Engineer: How does an antibody grip a surface that mixes arginines, glutamates and exposed loop backbone? That is the problem on our target, an HTH cro/C1-type domain-containing protein from the Microgenomates group.

The target sequence is: MGSQQQFGQNIKSARNKTGLTQQQIADKAKMHVNYYARIERGGENPSYEALEKIVKALGIKSSEVLPF

The starting antibody Fv is: VH: EVQLQESGAELMKPGASVKISCKATGYTFTQYDMEWIKQRPGHSLEWIGEIYPDDGTTYYNEKVKGKVTFTADASSNTAYMQLSSLTSEDSAVYYCARPLGGGSYWGQGTTLTVSS VL: DIELTQSPATLSVTPGDSVSLSCRASQSVDNSLHWYQQKSHESPRLLIKYINQLHSGIPSRFSGSGSGTDFTLSINSVETEDFGVYFCQQGIDETITFGGGTKLDIK

Analyst: The target offers Arg38 and Arg41 on a helix, followed by a loop carrying Glu44, Asn45 and Ser47. The heavy chain starts out facing the arginines, while the light chain reaches from the target's His32 to that loop. Numbering is sequential along each chain. All structures and outcomes here are computed, not measured.

Engineer: What does light-chain G91Q do, in CDR-L3?

Analyst: It scores above the starting design and becomes the baseline. Gly91 offers only a backbone hydrogen bond to the target's Arg38. Glutamine keeps that, lies against the target's Glu44 and hydrogen-bonds to it. Light-chain Tyr50 also gains a bond to Glu44, while light-chain Ser32 loses its own and some heavy-chain contacts drop away. An amide donor reaching the carboxylate plausibly outweighs those losses.

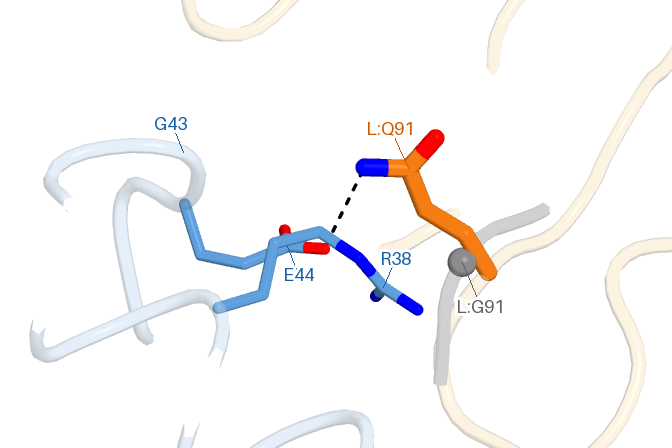
Light-chain G91Q near the target's Arg38, Gly43 and Glu44, with the old side chain gray, the new one orange and target residues blue. Dashes in these pictures mark polar contacts in a single prediction; the text goes by what most predictions agree on, which may be fewer bonds.

Engineer: And light-chain D93E, in the same loop?

Analyst: That is predicted to diminish binding sharply. In the baseline, Asp93 only grazes the target's His32. Glu93 makes a backbone hydrogen bond to the target's Arg38, and heavy-chain Tyr32 gains a bond to the target's Gln5. These gains don't explain the drop; perhaps the loop accommodates the longer side chain poorly.

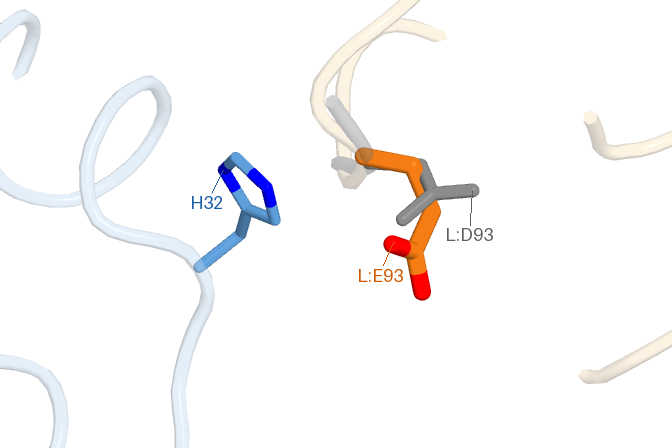
Light-chain D93E beside the target's His32.

Engineer: How does light-chain I92Y fare?

Analyst: It scores below the baseline. Ile92 rests against the target's Tyr35, and tyrosine does too. The larger ring adds no new interaction, so I infer that a compact aliphatic group fits this spot better.

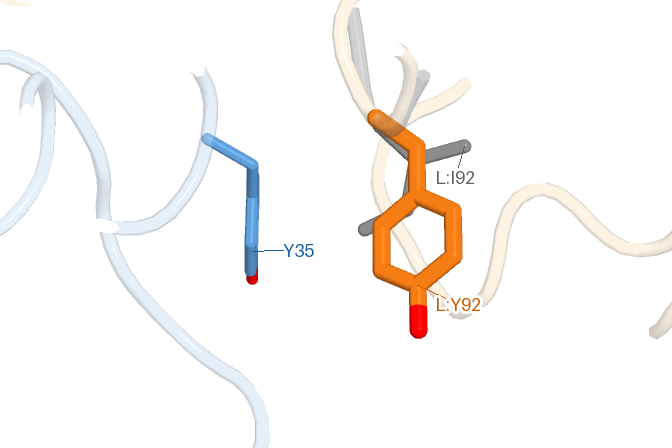
Light-chain I92Y beside the target's Tyr35.

Engineer: What about heavy-chain Q31S + light-chain Q91G?

Analyst: The pair is predicted to be deleterious. Heavy-chain position 31, in CDR-H1, lies at the edge: glutamine brushes the target's Gln5 and Arg41, and serine only Gln5. Restoring light-chain Gly91 removes that position's contacts with the target's Glu44, and light-chain Ser32 replaces Tyr50 in bonding to it. The earlier G91Q result points to the reversal as a cause, though serine's share is unknown.

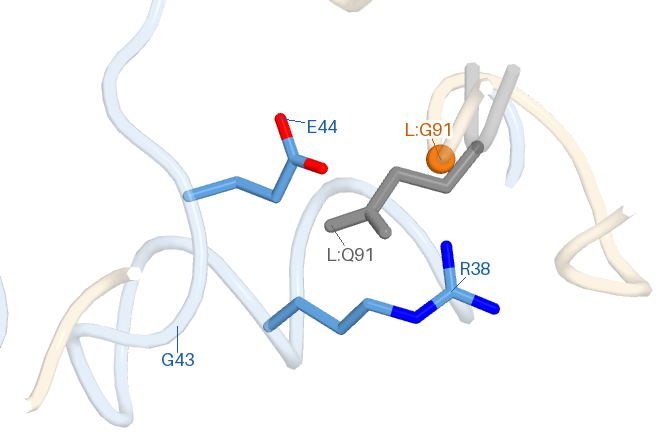
Light-chain Q91G with the target's Arg38, Gly43 and Glu44.

Engineer: What happens with light-chain Y50K, in CDR-L2?

Analyst: It scores far below the baseline. Tyr50 lies against the target's Glu44 and Asn45, hydrogen-bonding to the glutamate and to the asparagine's backbone. Lysine might seem a natural partner for an acid, but the variant yields no reliable bound arrangement, so its contacts can't be read. Losing the ring and hydroxyl is a likely cost.

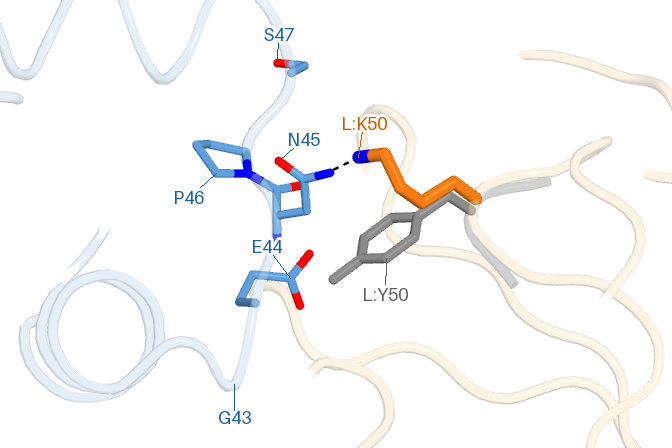
Light-chain Y50K with the target's loop from Gly43 to Ser47.

Engineer: What is the prediction for light-chain D93G?

Analyst: It is predicted to boost binding, and it joins Gln91 in the baseline. Both aspartate and glycine make only glancing contact with the target's His32, so contacts don't account for the gain. Given the glutamate result, the loop may prefer little bulk here, or benefit from glycine's backbone freedom.

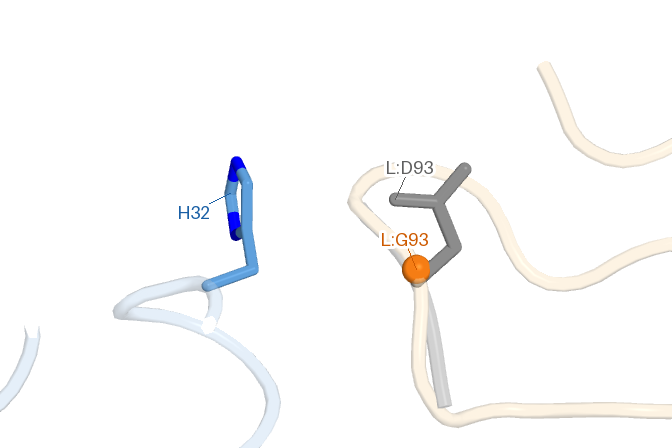
Light-chain D93G beside the target's His32.

Engineer: Over in CDR-H1, what does heavy-chain D33I do?

Analyst: It is predicted to be strongly deleterious. Asp33 forms a salt bridge with the target's Arg41. Isoleucine presses against Arg41 and the target's Arg38 but cannot balance their charge, and heavy-chain Glu50 also loses its bridge to Arg41. New contacts from heavy-chain Tyr32 and light-chain Gln91 apparently cannot make up for an arginine stripped of its acidic partners.

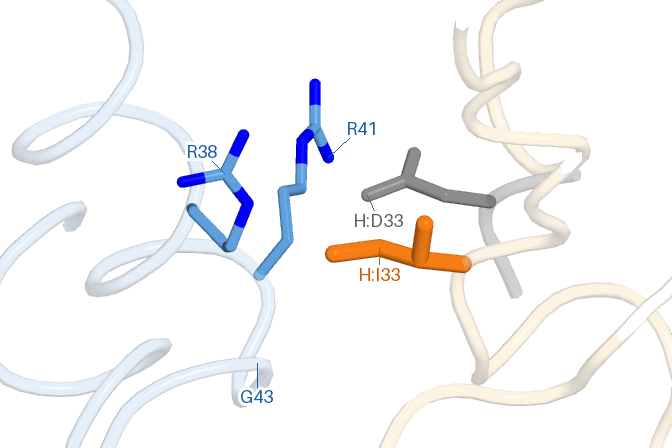
Heavy-chain D33I with the target's Arg38, Arg41 and Gly43.

Engineer: How does light-chain I92L compare?

Analyst: It is predicted to be neutral, so Ile92 stays. Leucine covers the target's Tyr35 as isoleucine does. Together with the tyrosine variant, this suggests that size and aliphatic character matter more than where the side chain branches.

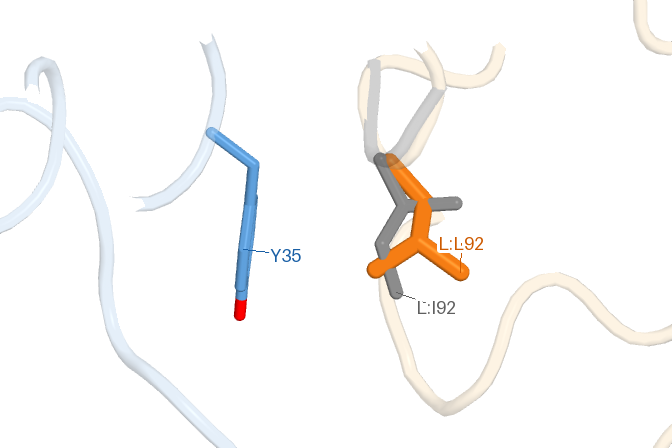
Light-chain I92L beside the target's Tyr35.

Engineer: And heavy-chain Y32S + light-chain E94D?

Analyst: That variant scores about level with the baseline and isn't kept. Heavy-chain Tyr32 only skims the target's Gln5, and serine has no lasting contact. Light-chain Asp94, like glutamate, sits against the target's His32 and bonds through its backbone to the target's Asn34. Trimming a peripheral ring and shortening an acid seem tolerable together.

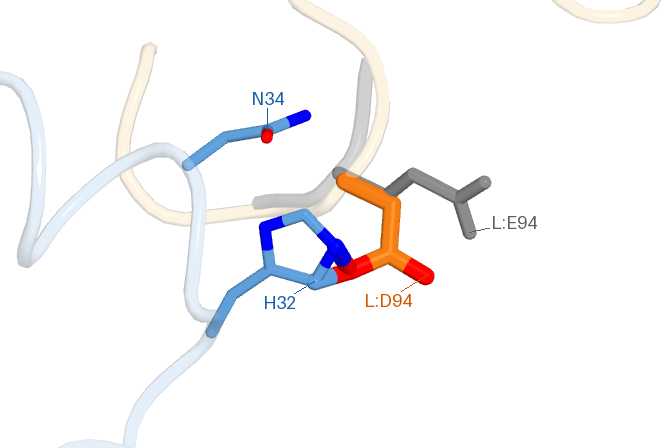
Light-chain E94D with the target's His32 and Asn34.

Engineer: What does light-chain Y50K do now that light-chain Gly93 is present?

Analyst: Again it is predicted to diminish binding greatly. This time the contacts can be read: lysine keeps the packing and backbone bond at the target's Asn45, but loses tyrosine's contacts with the target's Glu44 and forms no salt bridge. Light-chain Asn31 also loses its bond to the Asn45 backbone. A nearby positive charge seems a poor substitute for a rigid ring that positions a donor.

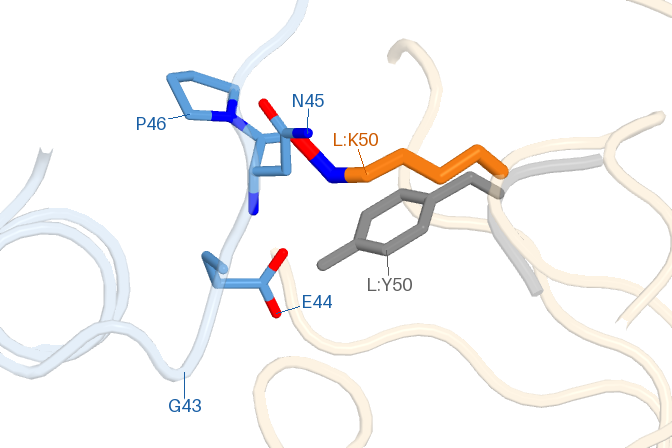
Light-chain Y50K with the target's Gly43, Glu44, Asn45 and Pro46.

Engineer: What comes of light-chain E94T?

Analyst: This change scores below the baseline. Threonine keeps glutamate's packing on the target's His32 and its backbone bond to the target's Asn34, and even adds a hydrogen bond to His32. The contacts therefore don't explain the decline. Since aspartate is tolerated in its paired variant, negative charge may help beside this histidine and the target's arginines.

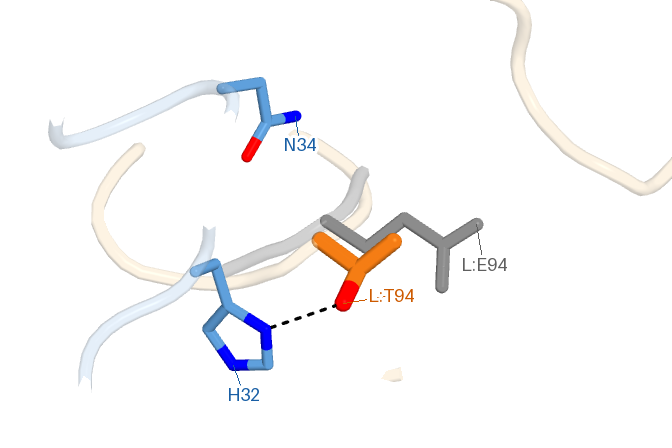
Light-chain E94T with the target's His32 and Asn34.

Engineer: What about heavy-chain Y52M + light-chain N31D?

Analyst: Together they are predicted to be highly deleterious. Heavy-chain Met52, in CDR-H2, still lies against the target's Arg41, but lacks the aromatic face that suits a guanidinium group. Light-chain Asp31, in CDR-L1, stays against the target's Ser47 but loses asparagine's bond to the target's Asn45 backbone, plausibly because a carboxylate has no hydrogen to donate. Either change could be responsible, or both.

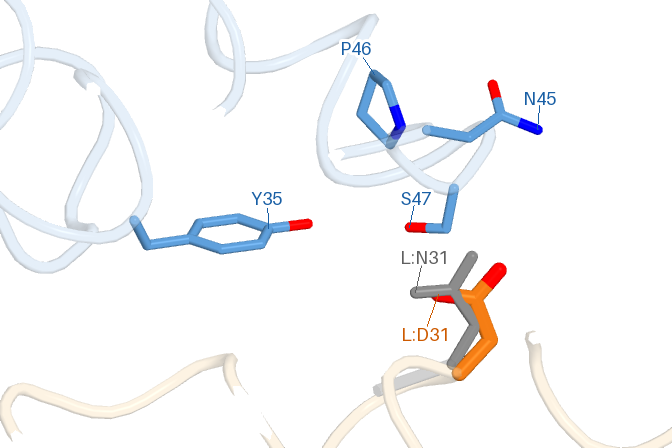
Light-chain N31D with the target's Tyr35, Asn45, Pro46 and Ser47.

Engineer: How does light-chain Q53L + Q91R fare?

Analyst: The combination is predicted to be beneficial, and both changes enter the baseline. Gln53, in CDR-L2, hardly reaches the target's Asn45, and leucine makes no stable contact. Arg91 keeps the backbone bond to the target's Arg38 and replaces glutamine's hydrogen bond to the target's Glu44 with a salt bridge, although it brings positive charge close to Arg38. Heavy-chain Glu50 and light-chain Ile96 now pack against Arg38, and heavy-chain Gln31 bonds through its backbone to the target's Gln5. The salt bridge is an attractive explanation, but neither change appears alone.

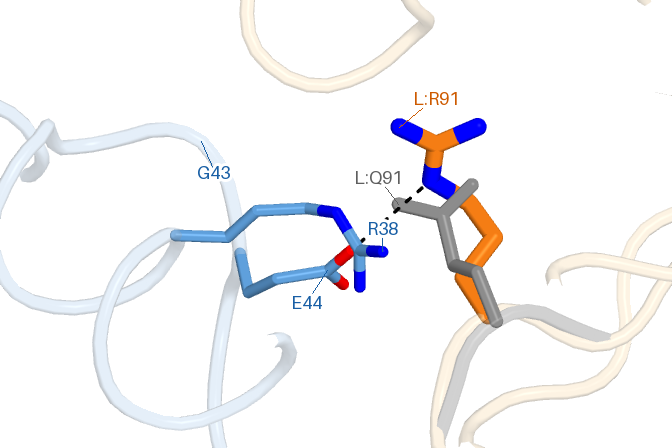
Light-chain Q91R with the target's Arg38, Gly43 and Glu44.

Engineer: And light-chain Y50F + E94H?

Analyst: It scores well below the baseline, a large drop. Phe50 lies against the target's Glu44 and Asn45, but without the hydroxyl, tyrosine's hydrogen bonds to them disappear. His94 stays against the target's His32 while losing the acid's charge and the backbone bond to the target's Asn34. Heavy-chain Tyr59 also loses its bond to the target's Arg41. Both changes remove polar interactions, and their effects can't be separated.

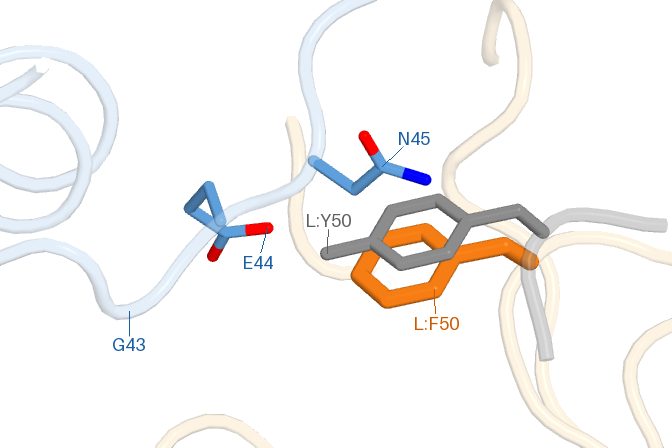
Light-chain Y50F with the target's Gly43, Glu44 and Asn45.

Engineer: What does light-chain D30L do, in CDR-L1?

Analyst: It is predicted to diminish binding, so Asp30 stays. Aspartate hydrogen-bonds to the target's Ser47 while sitting near the like charge of the target's Glu49. Leucine removes that possible repulsion but also the bond, and only brushes the target's Ser47, Glu49 and Ala50. The bond appears to be worth more than the relief.

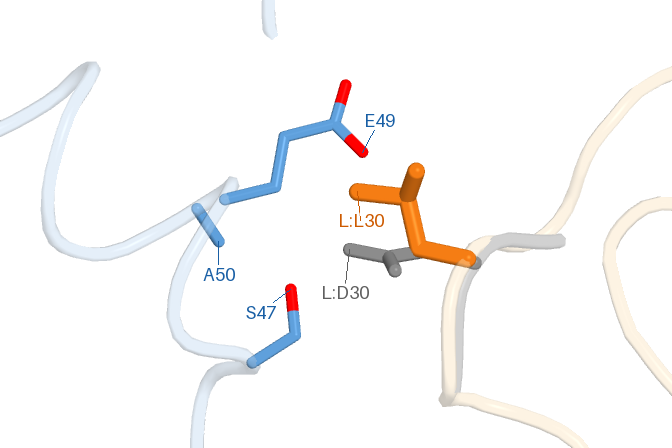
Light-chain D30L with the target's Ser47, Glu49 and Ala50.

Engineer: Which design comes out best overall?

Analyst: The one with light-chain Q53L + G91R + D93G and the original heavy chain. It scores far above the start, and its interface is predicted with confidence.

Its sequence is: VH: EVQLQESGAELMKPGASVKISCKATGYTFTQYDMEWIKQRPGHSLEWIGEIYPDDGTTYYNEKVKGKVTFTADASSNTAYMQLSSLTSEDSAVYYCARPLGGGSYWGQGTTLTVSS VL: DIELTQSPATLSVTPGDSVSLSCRASQSVDNSLHWYQQKSHESPRLLIKYINLLHSGIPSRFSGSGSGTDFTLSINSVETEDFGVYFCQQRIGETITFGGGTKLDIK

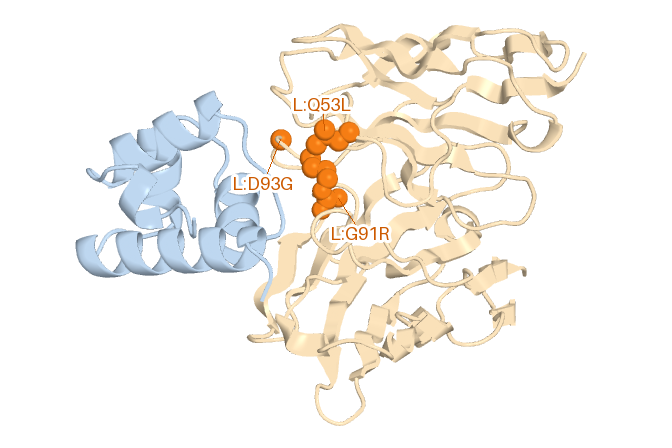
The whole final complex, with the target pale blue, the binder pale orange and side chains that differ from the start as orange spheres.

Engineer: So what does this target want from a binder?

Analyst: The predictions favor acids facing its arginines: heavy-chain Asp33 for Arg41, and heavy-chain Glu50 for both Arg38 and Arg41. Heavy-chain Tyr52 and Tyr59 flank Arg41, though their individual value is untested.

At the target's loop, they favor well-placed hydrogen bonds. Light-chain position 91 does best with a long donor reaching Glu44, either glutamine or, alongside Leu53, arginine. Light-chain Tyr50 bonds to Glu44 and the Asn45 backbone, light-chain Asn31 to that same backbone, and light-chain Asp30 to Ser47. Along the rest of CDR-L3, the preference is isoleucine or leucine at 92 against the target's Tyr35, glycine at 93, and an acid at 94 beside the target's His32.

They disfavor trading the acids at heavy-chain 33 or light-chain 30 for hydrophobic groups and, on the light chain, lysine at 50, tyrosine at 92, glutamate at 93 and threonine at 94. Removing the donors of light-chain Tyr50 or Asn31 also looks risky, though Y50F and N31D appear only in paired changes.